# Side-chain swaps in a nanobody modelled against a Rhizobium GAD-like domain protein

A tryptophan on a β-strand marked the site examined on the target, a GAD-like domain-containing protein from Rhizobium. The binder was a nanobody of 118 residues. All structures and effects on binding described here came from computational prediction, and none from laboratory measurement.

Target sequence: MSAIPRRPLQEILDEFGPLKDGSTVSASQAEGYRGKLPDAMVDFWTEHGRGQWRDGLFWICDPEPVMPVVHALFAGDPEFDAARMVPFMRDAFGEVSLWHPKFKLITLKMNLGTVTTTDITTHVIEGVPPSMMIWR

Starting nanobody: QVQLVQSGGGLVQAGGSLRLSCAASVRVSDLLVVGWYRQAPGKQRELVADIFFFGVTDYADSGKGRFTISRDNAKNTVYLQMNRLKPEDTAVYYCHARLMFGGGEEAWGQGTQVTVSS

Computed backbone of the complex, before any changes:
């Protein structure tokens, strides 16, 4: 039996088609995230860029505009080291997905429009202390 | 609602192997993360392994090098291959998934007993 996995996003591309309302990402831009994001996401950006599917239901997004919020949320927490976290996806319901080199996937639940509630649940990284829960 | 149906498990001698399966009611490619957790009597539920939608895996130290999480998108199923089992691996094993698209929807499987006799 072959153990070679399919690309994780290929089935989404098959169902929804190419990304819309986005931009290309140069190889140089994407390579700047090597070691900060999984190789599969860096490669996806290089091949498909960034953008949205299903009329804004979810976005493969530019991390940079979100980084100030990430730094503010995790300020003073040396274990997280906010500078190493990369937001890479968001949805229409205010959920932001971030990659962390140690904790892997972190999910922030944000109220679009006012950013009043953020929730990191242990379901993403159950062995992480409750201090990862963020409440506004 | 996402539904997760587990299979596999059972009784095995120390040093043996088992493969747990977790079949999802949606495409596995639509799941942001799928994980296996375990709970031994009197202990807290703990992570065993995660696989993320982009294919990266993460393993707890207790199973690192012995356990492998994988998925078969054609069958909408995630597997935990457990090798060189030890009595301390005895627990109820649960799969867990979080949906990629909106709402933060998540699900837990029903649990399956793994018992490793010495």
């Amino acid at each position: 039996m072959s153990a070679i996995p399919r690309r994780p996003l290929q089935e989404i591309l098959d169902e929804f088609g190419p990304l819309k309302d986005g931009s290309t990402v140069s190889a140089s831009q994407a390579e700047g995230y090597r070691g900060k994001l999984p190789d599969a996401m860096v490669d996806f950006w290089t091949e498909h860029g960034r953008g949205q599917w299903r009329d804004g239901l979810f976005w493969i997004c530019d991390p940079e505009p979100v980084m100030p919020v990430v730094h503010a949320l995790f300020a003073g927490d040396p274990e997280f080291d906010a500078a190493r976290m990369v937001p890479f996806m968001r949805d229409a319901f205010g959920e932001v997905s971030l990659w962390h080199p140690k904790f892997k996937l972190i999910t922030l639940k944000m109220n679009l429009g006012t950013v009043t509630t953020t929730d990191i649940t242990t379901h993403v990284i159950e062995g992480v202390p409750p201090s990862m829960m963020i409440w506004r | 609602q996402v539904q997760l149906v587990q299979s596999g498990g059972g009784l095995v001698q120390a040093g043996g192997s088992l493969r747990l399966s977790c079949a999802a009611s949606v495409r596995v490619s639509d799941l942001l993360v799928v994980g296996w957790y375990r709970q031994a009597p009197g202990k807290q539920r703990e992570l065993v392994a995660d696989i993320f939608f982009f294919g990266v895996t993460d393993y707890a130290d207790s199973g690192k090098g012995r356990f492998t999480i994988s998925r078969d998108n054609a069958k909408n199923t995630v597997y935990l291959q457990m090798n060189r089992l030890k009595p301390e691996d005895t627990a109820v094993y649960y799969c867990h998934a979080r949906l990629m698209f909106g709402g933060g929807e998540e699900a837990w499987g029903q649990g399956t007993q793994v018992t490793v006799s010495s």

Residues were numbered sequentially along each chain, without an antibody numbering scheme. At the outset that tryptophan, Trp99, touched Phe52, Phe54 and Val56 of the binder's CDR2 loop. In CDR1, Arg27 formed a salt bridge with target Glu15, while Phe101 in CDR3 rested on target Phe58. Each trial applied script-chosen swaps to the working design, meaning the best design up to that point.

## Trial 1. V33H and F53V

As far as predicted binding went, V33H with F53V was beneficial. In CDR1, Val33 had only grazed target Leu105, whereas histidine lay against both Leu105 and Thr118. In CDR2, the smaller Val53 kept target Leu9 but gave up Phe88 and Met89.

The pose also shifted. Binder Tyr37 gained a hydrogen bond to the backbone of target Thr118, binder Phe52 reached the same threonine, and the backbone of binder Gly104 bonded to target Glu95. Binder Asp58 left target Lys104. The new seating may have outweighed the lost aromatic packing, although neither swap could be credited alone. Both were carried forward.

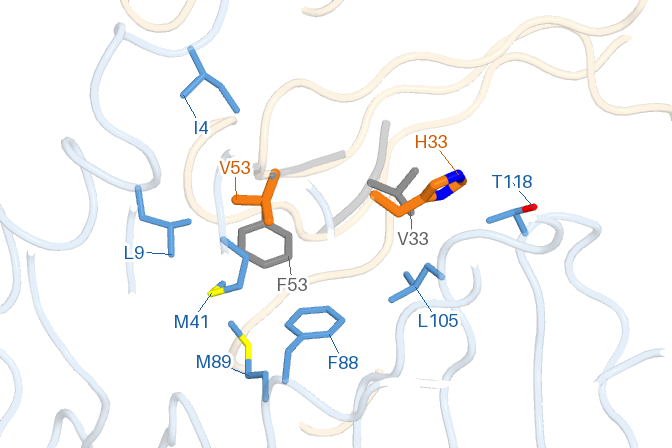
F53V and V33H near target Leu9, Phe88, Met89, Leu105 and Thr118, with old side chains gray, new ones orange and target residues blue. Each close-up shows one of several predicted models, with close polar atoms joined by dashes; the description keeps to bonds found in a majority of the models.

## Trial 2. H33I and V56I

The computed effect of H33I and V56I was to reduce target engagement sharply. His33 had contacted target Leu105 and Thr118, and Val56 had contacted target Pro38 and Trp99. The variant could not be placed reliably on the target, so no new contacts were available to explain the loss. Both swaps were discarded.

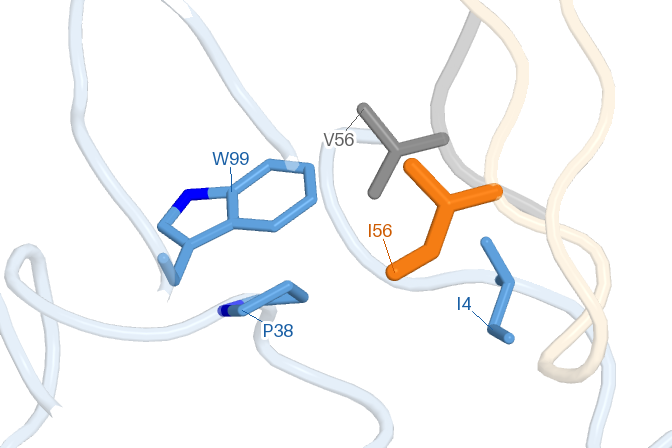
V56I beside target Ile4, Pro38 and Trp99.

## Trial 3. D30T

D30T appeared to help binding in the model. This CDR1 aspartate had scarcely reached Ile12 on a target helix, but threonine settled against it. Its methyl group plausibly suited the isoleucine, and removing a negative charge near target Glu15 may also have helped. Thr30 joined the working design.

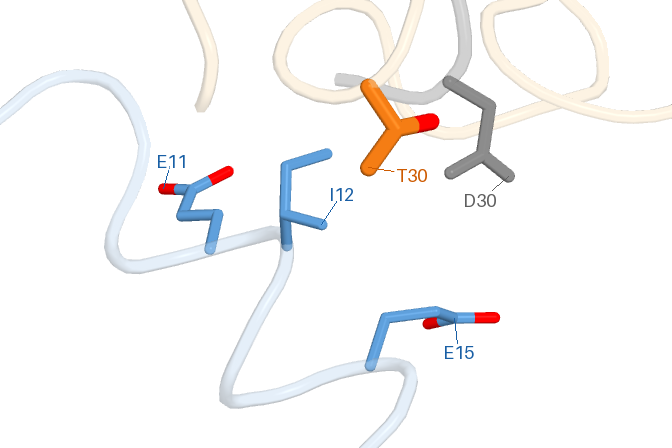
D30T beside target Glu11, Ile12 and Glu15.

## Trial 4. H96Y

With H96Y, predicted affinity was raised relative to the working design. At the base of CDR3, histidine had made only marginal contact with target Ile120, whereas tyrosine packed against it. The larger ring probably closed a gap to this nonpolar side chain, and the swap was retained.

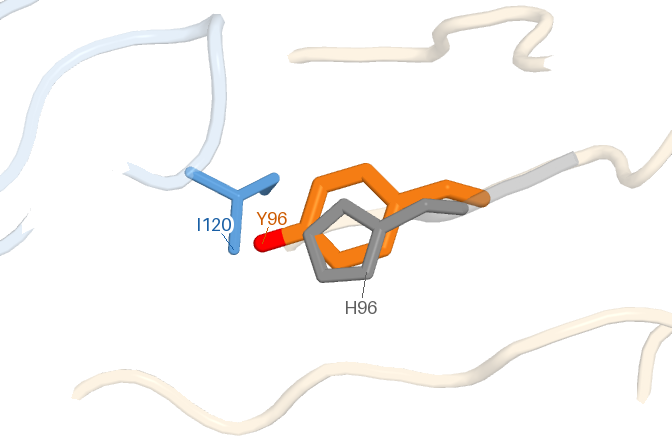
H96Y beside target Ile120.

## Trial 5. V53T and G102V

For modelled binding, V53T with G102V was strongly detrimental. Val53 had by then touched target Leu9 and Ile12, and the more polar threonine kept only Ile12. In CDR3, Gly102 had brushed target Phe58, while valine reached Leu57 and Phe93. Binder Thr30 moved from target Ile12 to Phe16, and framework Asn73 met target Glu11. A hydroxyl in nonpolar surroundings or the loss of glycine's flexibility could have been responsible. Neither swap was kept.

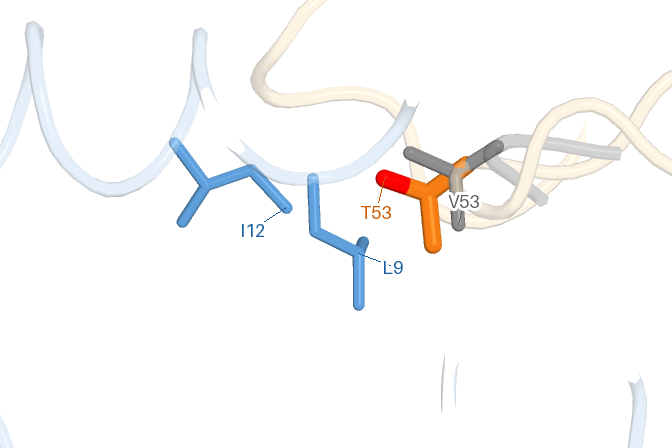
V53T beside target Leu9 and Ile12.

## Trial 6. T30Y, H33M and R98L

The joint effect of T30Y, H33M and R98L was reduced engagement in the prediction. Tyr30 kept target Ile12 and added a hydrogen bond to Glu15, and Met33 touched target Leu105 as well as Thr118. In CDR3, however, Arg98 had formed a salt bridge with target Glu95 and leaned on Thr107, whereas leucine merely skimmed Leu105 and Thr107. Binder Val53 lost target Ile12, and binder Phe54 exchanged target Trp99 for Pro8. These losses may have outweighed the CDR1 gains, and the working design stood.

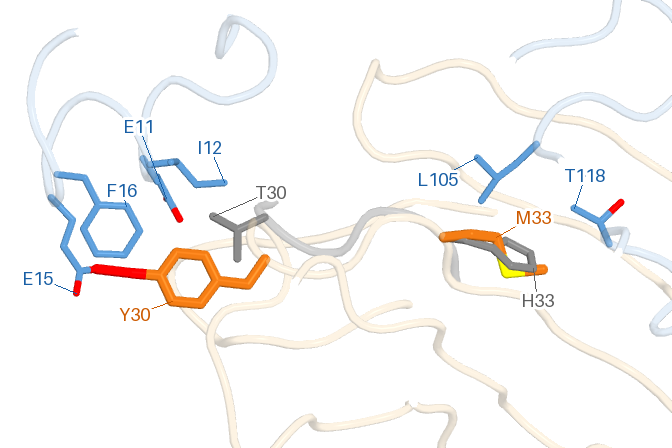
T30Y and H33M with target Ile12, Glu15, Leu105 and Thr118.

## Trial 7. R27Y and R98M

R27Y with R98M appeared to hurt predicted binding severely. Both arginines lost their salt bridges, leaving Tyr27 in faint contact with target Glu15 and Met98 in faint contact with target Leu105 and Thr107. Binder Asn73 gained target Glu11. Depriving target Glu15 and Glu95 of their positive partners was a likely cause, though the share of each was unknown. The pair was dropped.

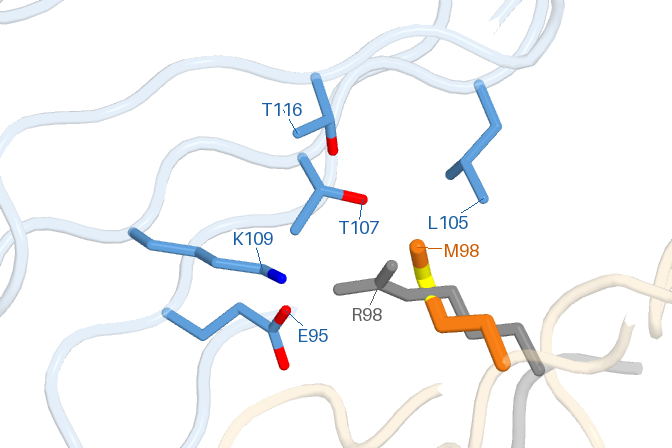
R98M among target Glu95, Leu105, Thr107 and Lys109.

## Trial 8. T30D and V53L

With T30D and V53L, expected affinity fell far below that of the working design. Restoring Asp30 gave up the packing against target Ile12 and put a negative charge near Glu15. Leu53 kept target Ile12 but traded Leu9 for Met89. The result agreed with trial 3, so the leucine's own effect remained uncertain. Thr30 and Val53 stayed.

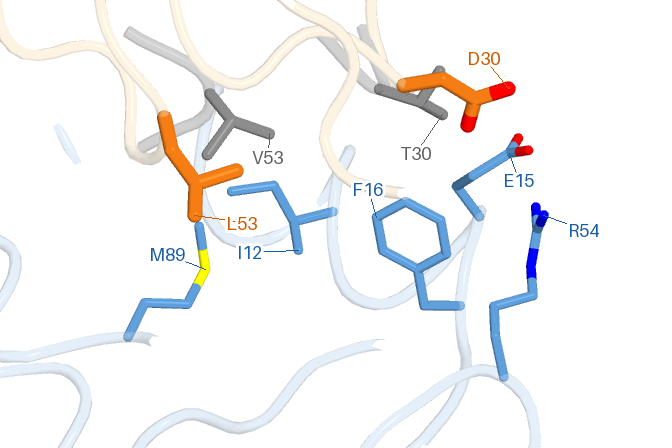
T30D and V53L near target Ile12, Glu15 and Met89, with the old binder laid onto the new pose.

## Trial 9. F52L and R98Q

In terms of computed binding, F52L with R98Q was detrimental. Phe52 had spanned target Trp99, Lys104, Leu105 and Thr118, and leucine no longer reached Lys104. Gln98 hydrogen-bonded to target Thr107 but lacked the salt bridge to Glu95. Binder Val53 also lost target Leu9 and Ile12. A new salt bridge from binder Glu106 to target Lys109 apparently did not compensate, and the swaps were set aside.

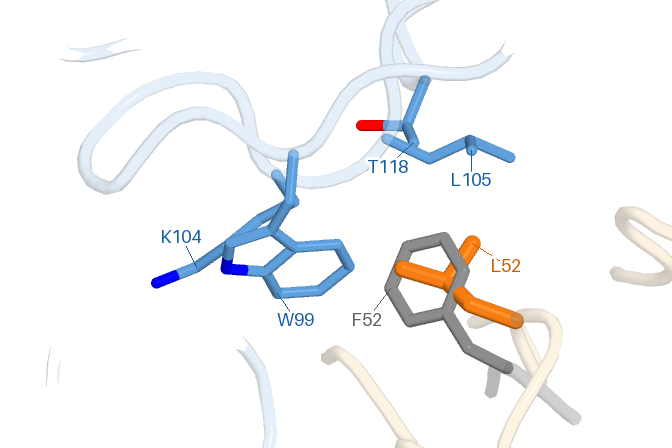
F52L against target Trp99, Lys104, Leu105 and Thr118.

## Trial 10. F52W and F101Y

The modelled effect of F52W and F101Y was greatly reduced engagement. Trp52, like leucine, lost target Lys104 while keeping the other partners. Phe101 had sat among target Phe16, Trp53, Phe58 and Met89; tyrosine lost Trp53 and Met89 and gained Leu57. Binder Val56 left target Trp99, and binder Thr30 gained target Phe16. An altered shape at 52 or a hydroxyl in the hydrophobic cluster around 101 may have disturbed the fit. Both phenylalanines stayed.

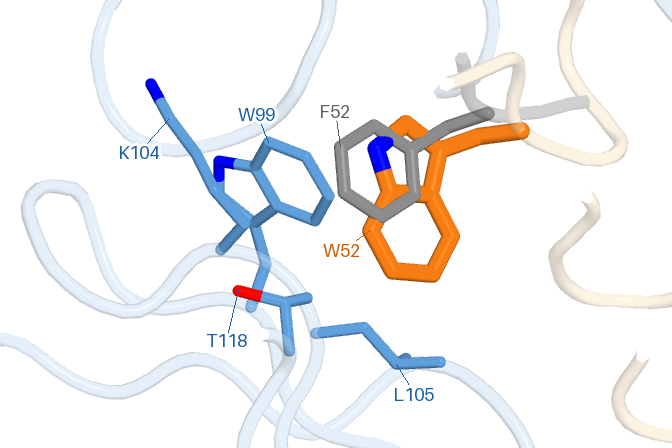
F52W against target Trp99, Lys104, Leu105 and Thr118.

## Trial 11. F54I and R98K

F54I with R98K appeared to weaken predicted binding greatly. Phe54 had occupied a hydrophobic patch formed by target Leu9, Pro38, Ala40, Met41, Phe88 and Trp99, of which isoleucine retained only Leu9, Pro38 and Trp99. Lys98 reproduced the arginine's contacts, including the salt bridge to target Glu95. This pointed to the missing ring as the likelier cause, without isolating it. Neither swap was adopted.

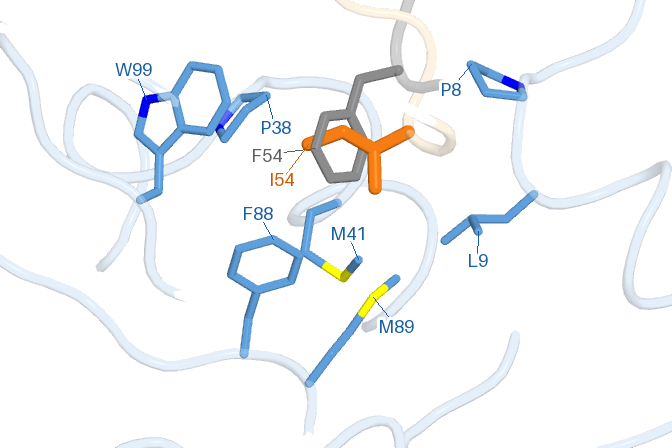
F54I among target Leu9, Pro38, Met41, Phe88 and Trp99.

## Trial 12. T30F and M100V

With T30F and M100V, computed affinity was neither appreciably raised nor lowered. Phe30 extended from target Ile12 to Glu11 and Glu15. In CDR3, the shorter Val100 kept target Ile12 but lost Met89, and binder Val53 parted from target Ile12. Gains and losses may have cancelled, and the working design was unchanged.

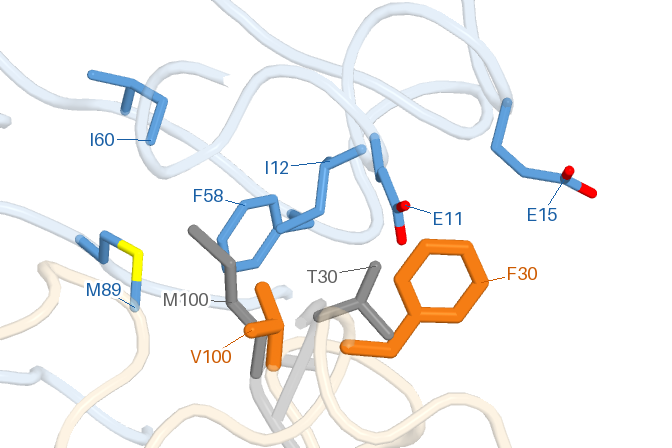
M100V and T30F with target Glu11, Ile12, Glu15 and Met89.

## Trial 13. R27Y, L32Y and G104Y

As far as predicted binding went, R27Y, L32Y and G104Y together were highly detrimental. Tyr27 lay against target Glu15 without the salt bridge. In CDR1, Tyr32 kept target Met89 and Leu105 but exchanged Phe88 for a hydrogen bond to Ser97. In CDR3, Tyr104 touched target Lys109 and lost glycine's backbone bond to Glu95. Binder Thr30 and Val53 also lost target Ile12 and Leu9, respectively. The added rings may have unsettled the fit, and all were rejected.

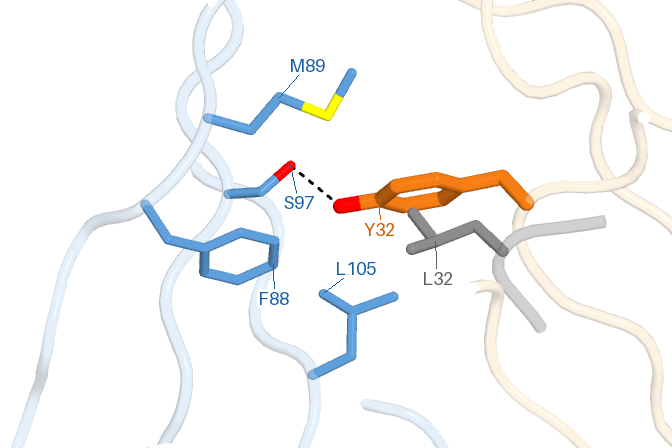
L32Y among target Phe88, Met89, Ser97 and Leu105.

## Trial 14. S29D, D50E and F101L

The combined effect of S29D, D50E and F101L was improved engagement in the model. In CDR2, Asp50 had hardly reached target Thr118, whereas glutamate, longer by one methylene, hydrogen-bonded to it. Leu101 kept target Phe16, Trp53 and Phe58 but lost Met89. In CDR1, Asp29 still touched target Glu11, but replaced serine's hydrogen bond with a seemingly unfavorable pairing of like charges.

Elsewhere, binder Thr30 gained target Phe16, framework Arg45 reached target Ile120, and binder Arg98 no longer sat close to the positive target Lys109. The new bond and these adjustments plausibly outweighed the costs. All three swaps were carried forward, their separate effects unresolved.

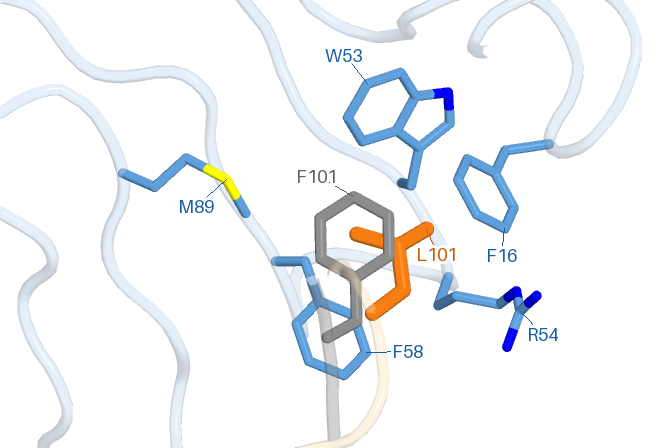
F101L among target Phe16, Trp53, Phe58 and Met89.

## Trial 15. F52Y

F52Y appeared to hurt modelled binding severely. Tyrosine kept the same target partners, Trp99, Lys104, Leu105 and Thr118, so its own contacts did not explain the result. Further away, binder Thr30 lost target Glu11 and Glu15, binder Leu32 lost target Phe88, and binder Met100 gained target Phe58. Accommodating the hydroxyl may have loosened CDR1. Phe52 was retained.

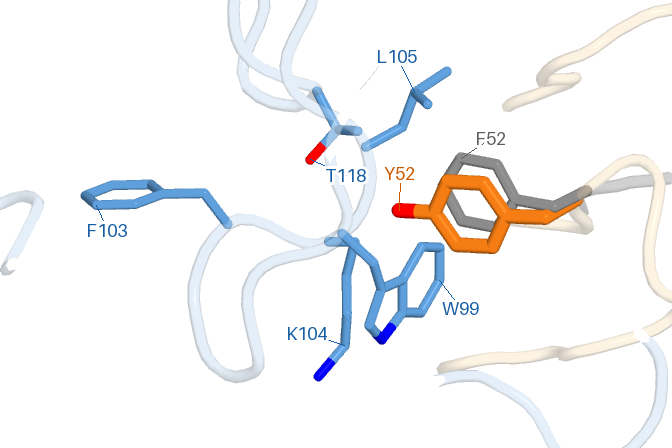
F52Y against target Trp99, Lys104, Leu105 and Thr118.

## Trial 16. D29E

With D29E, predicted affinity stayed about level with that of the working design. Glutamate still rested on target Glu11, without the close approach of like charges, which suggested that this repulsion had cost little. Asp29 remained.

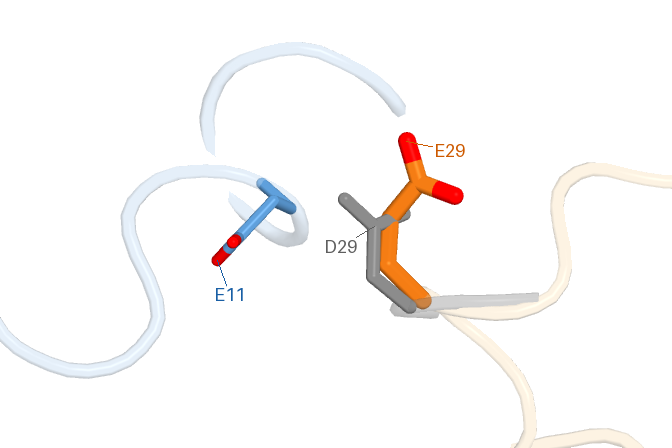
D29E beside target Glu11.

## What the predictions favored

The best design overall came from trial 14 and was predicted to bind far better than the start. It carried S29D, D30T, V33H, D50E, F53V, H96Y and F101L.

Final nanobody: QVQLVQSGGGLVQAGGSLRLSCAASVRVDTLLHVGWYRQAPGKQRELVAEIFVFGVTDYADSGKGRFTISRDNAKNTVYLQMNRLKPEDTAVYYCYARLMLGGGEEAWGQGTQVTVSS

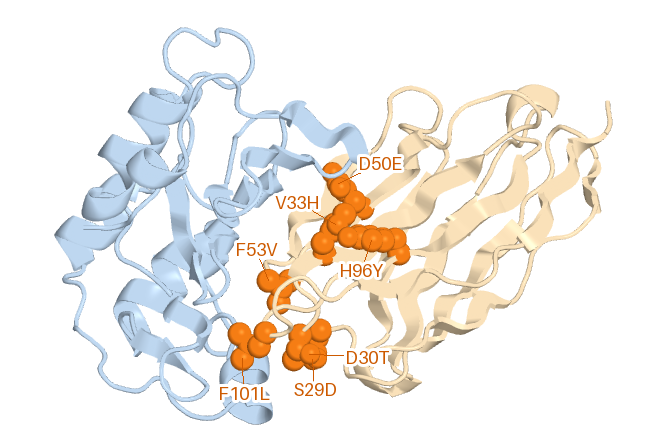
The final complex, with the target pale blue, the binder pale orange and side chains that differ from the start as orange spheres.

The predictions favored a closely fitted hydrophobic center. Binder Phe52 and Phe54 both lay against target Trp99, supported by Val56, while binder Leu32 covered target Phe88 and Leu105. Binder Val53 and Met100 met target Ile12, and a nonpolar residue at binder position 101 faced target Phe16, Trp53 and Phe58. Single swaps supported phenylalanine over tyrosine at 52, threonine over aspartate at 30, and tyrosine over histidine at 96, although Tyr96 was no longer among the final contacts.

Around this center, the favored binder offered polar partners: Arg98 for target Glu95 and Thr107, and His33, Tyr37 and Glu50 for target Thr118. Every variant that replaced binder Arg27, Arg98, Phe52 or Phe54 fared worse, though only F52Y was tested alone. The predictions therefore argued against removing those arginines, shrinking the ring at 54, adding hydroxyls to the hydrophobic center, or returning an acid to position 30 beside target Glu15.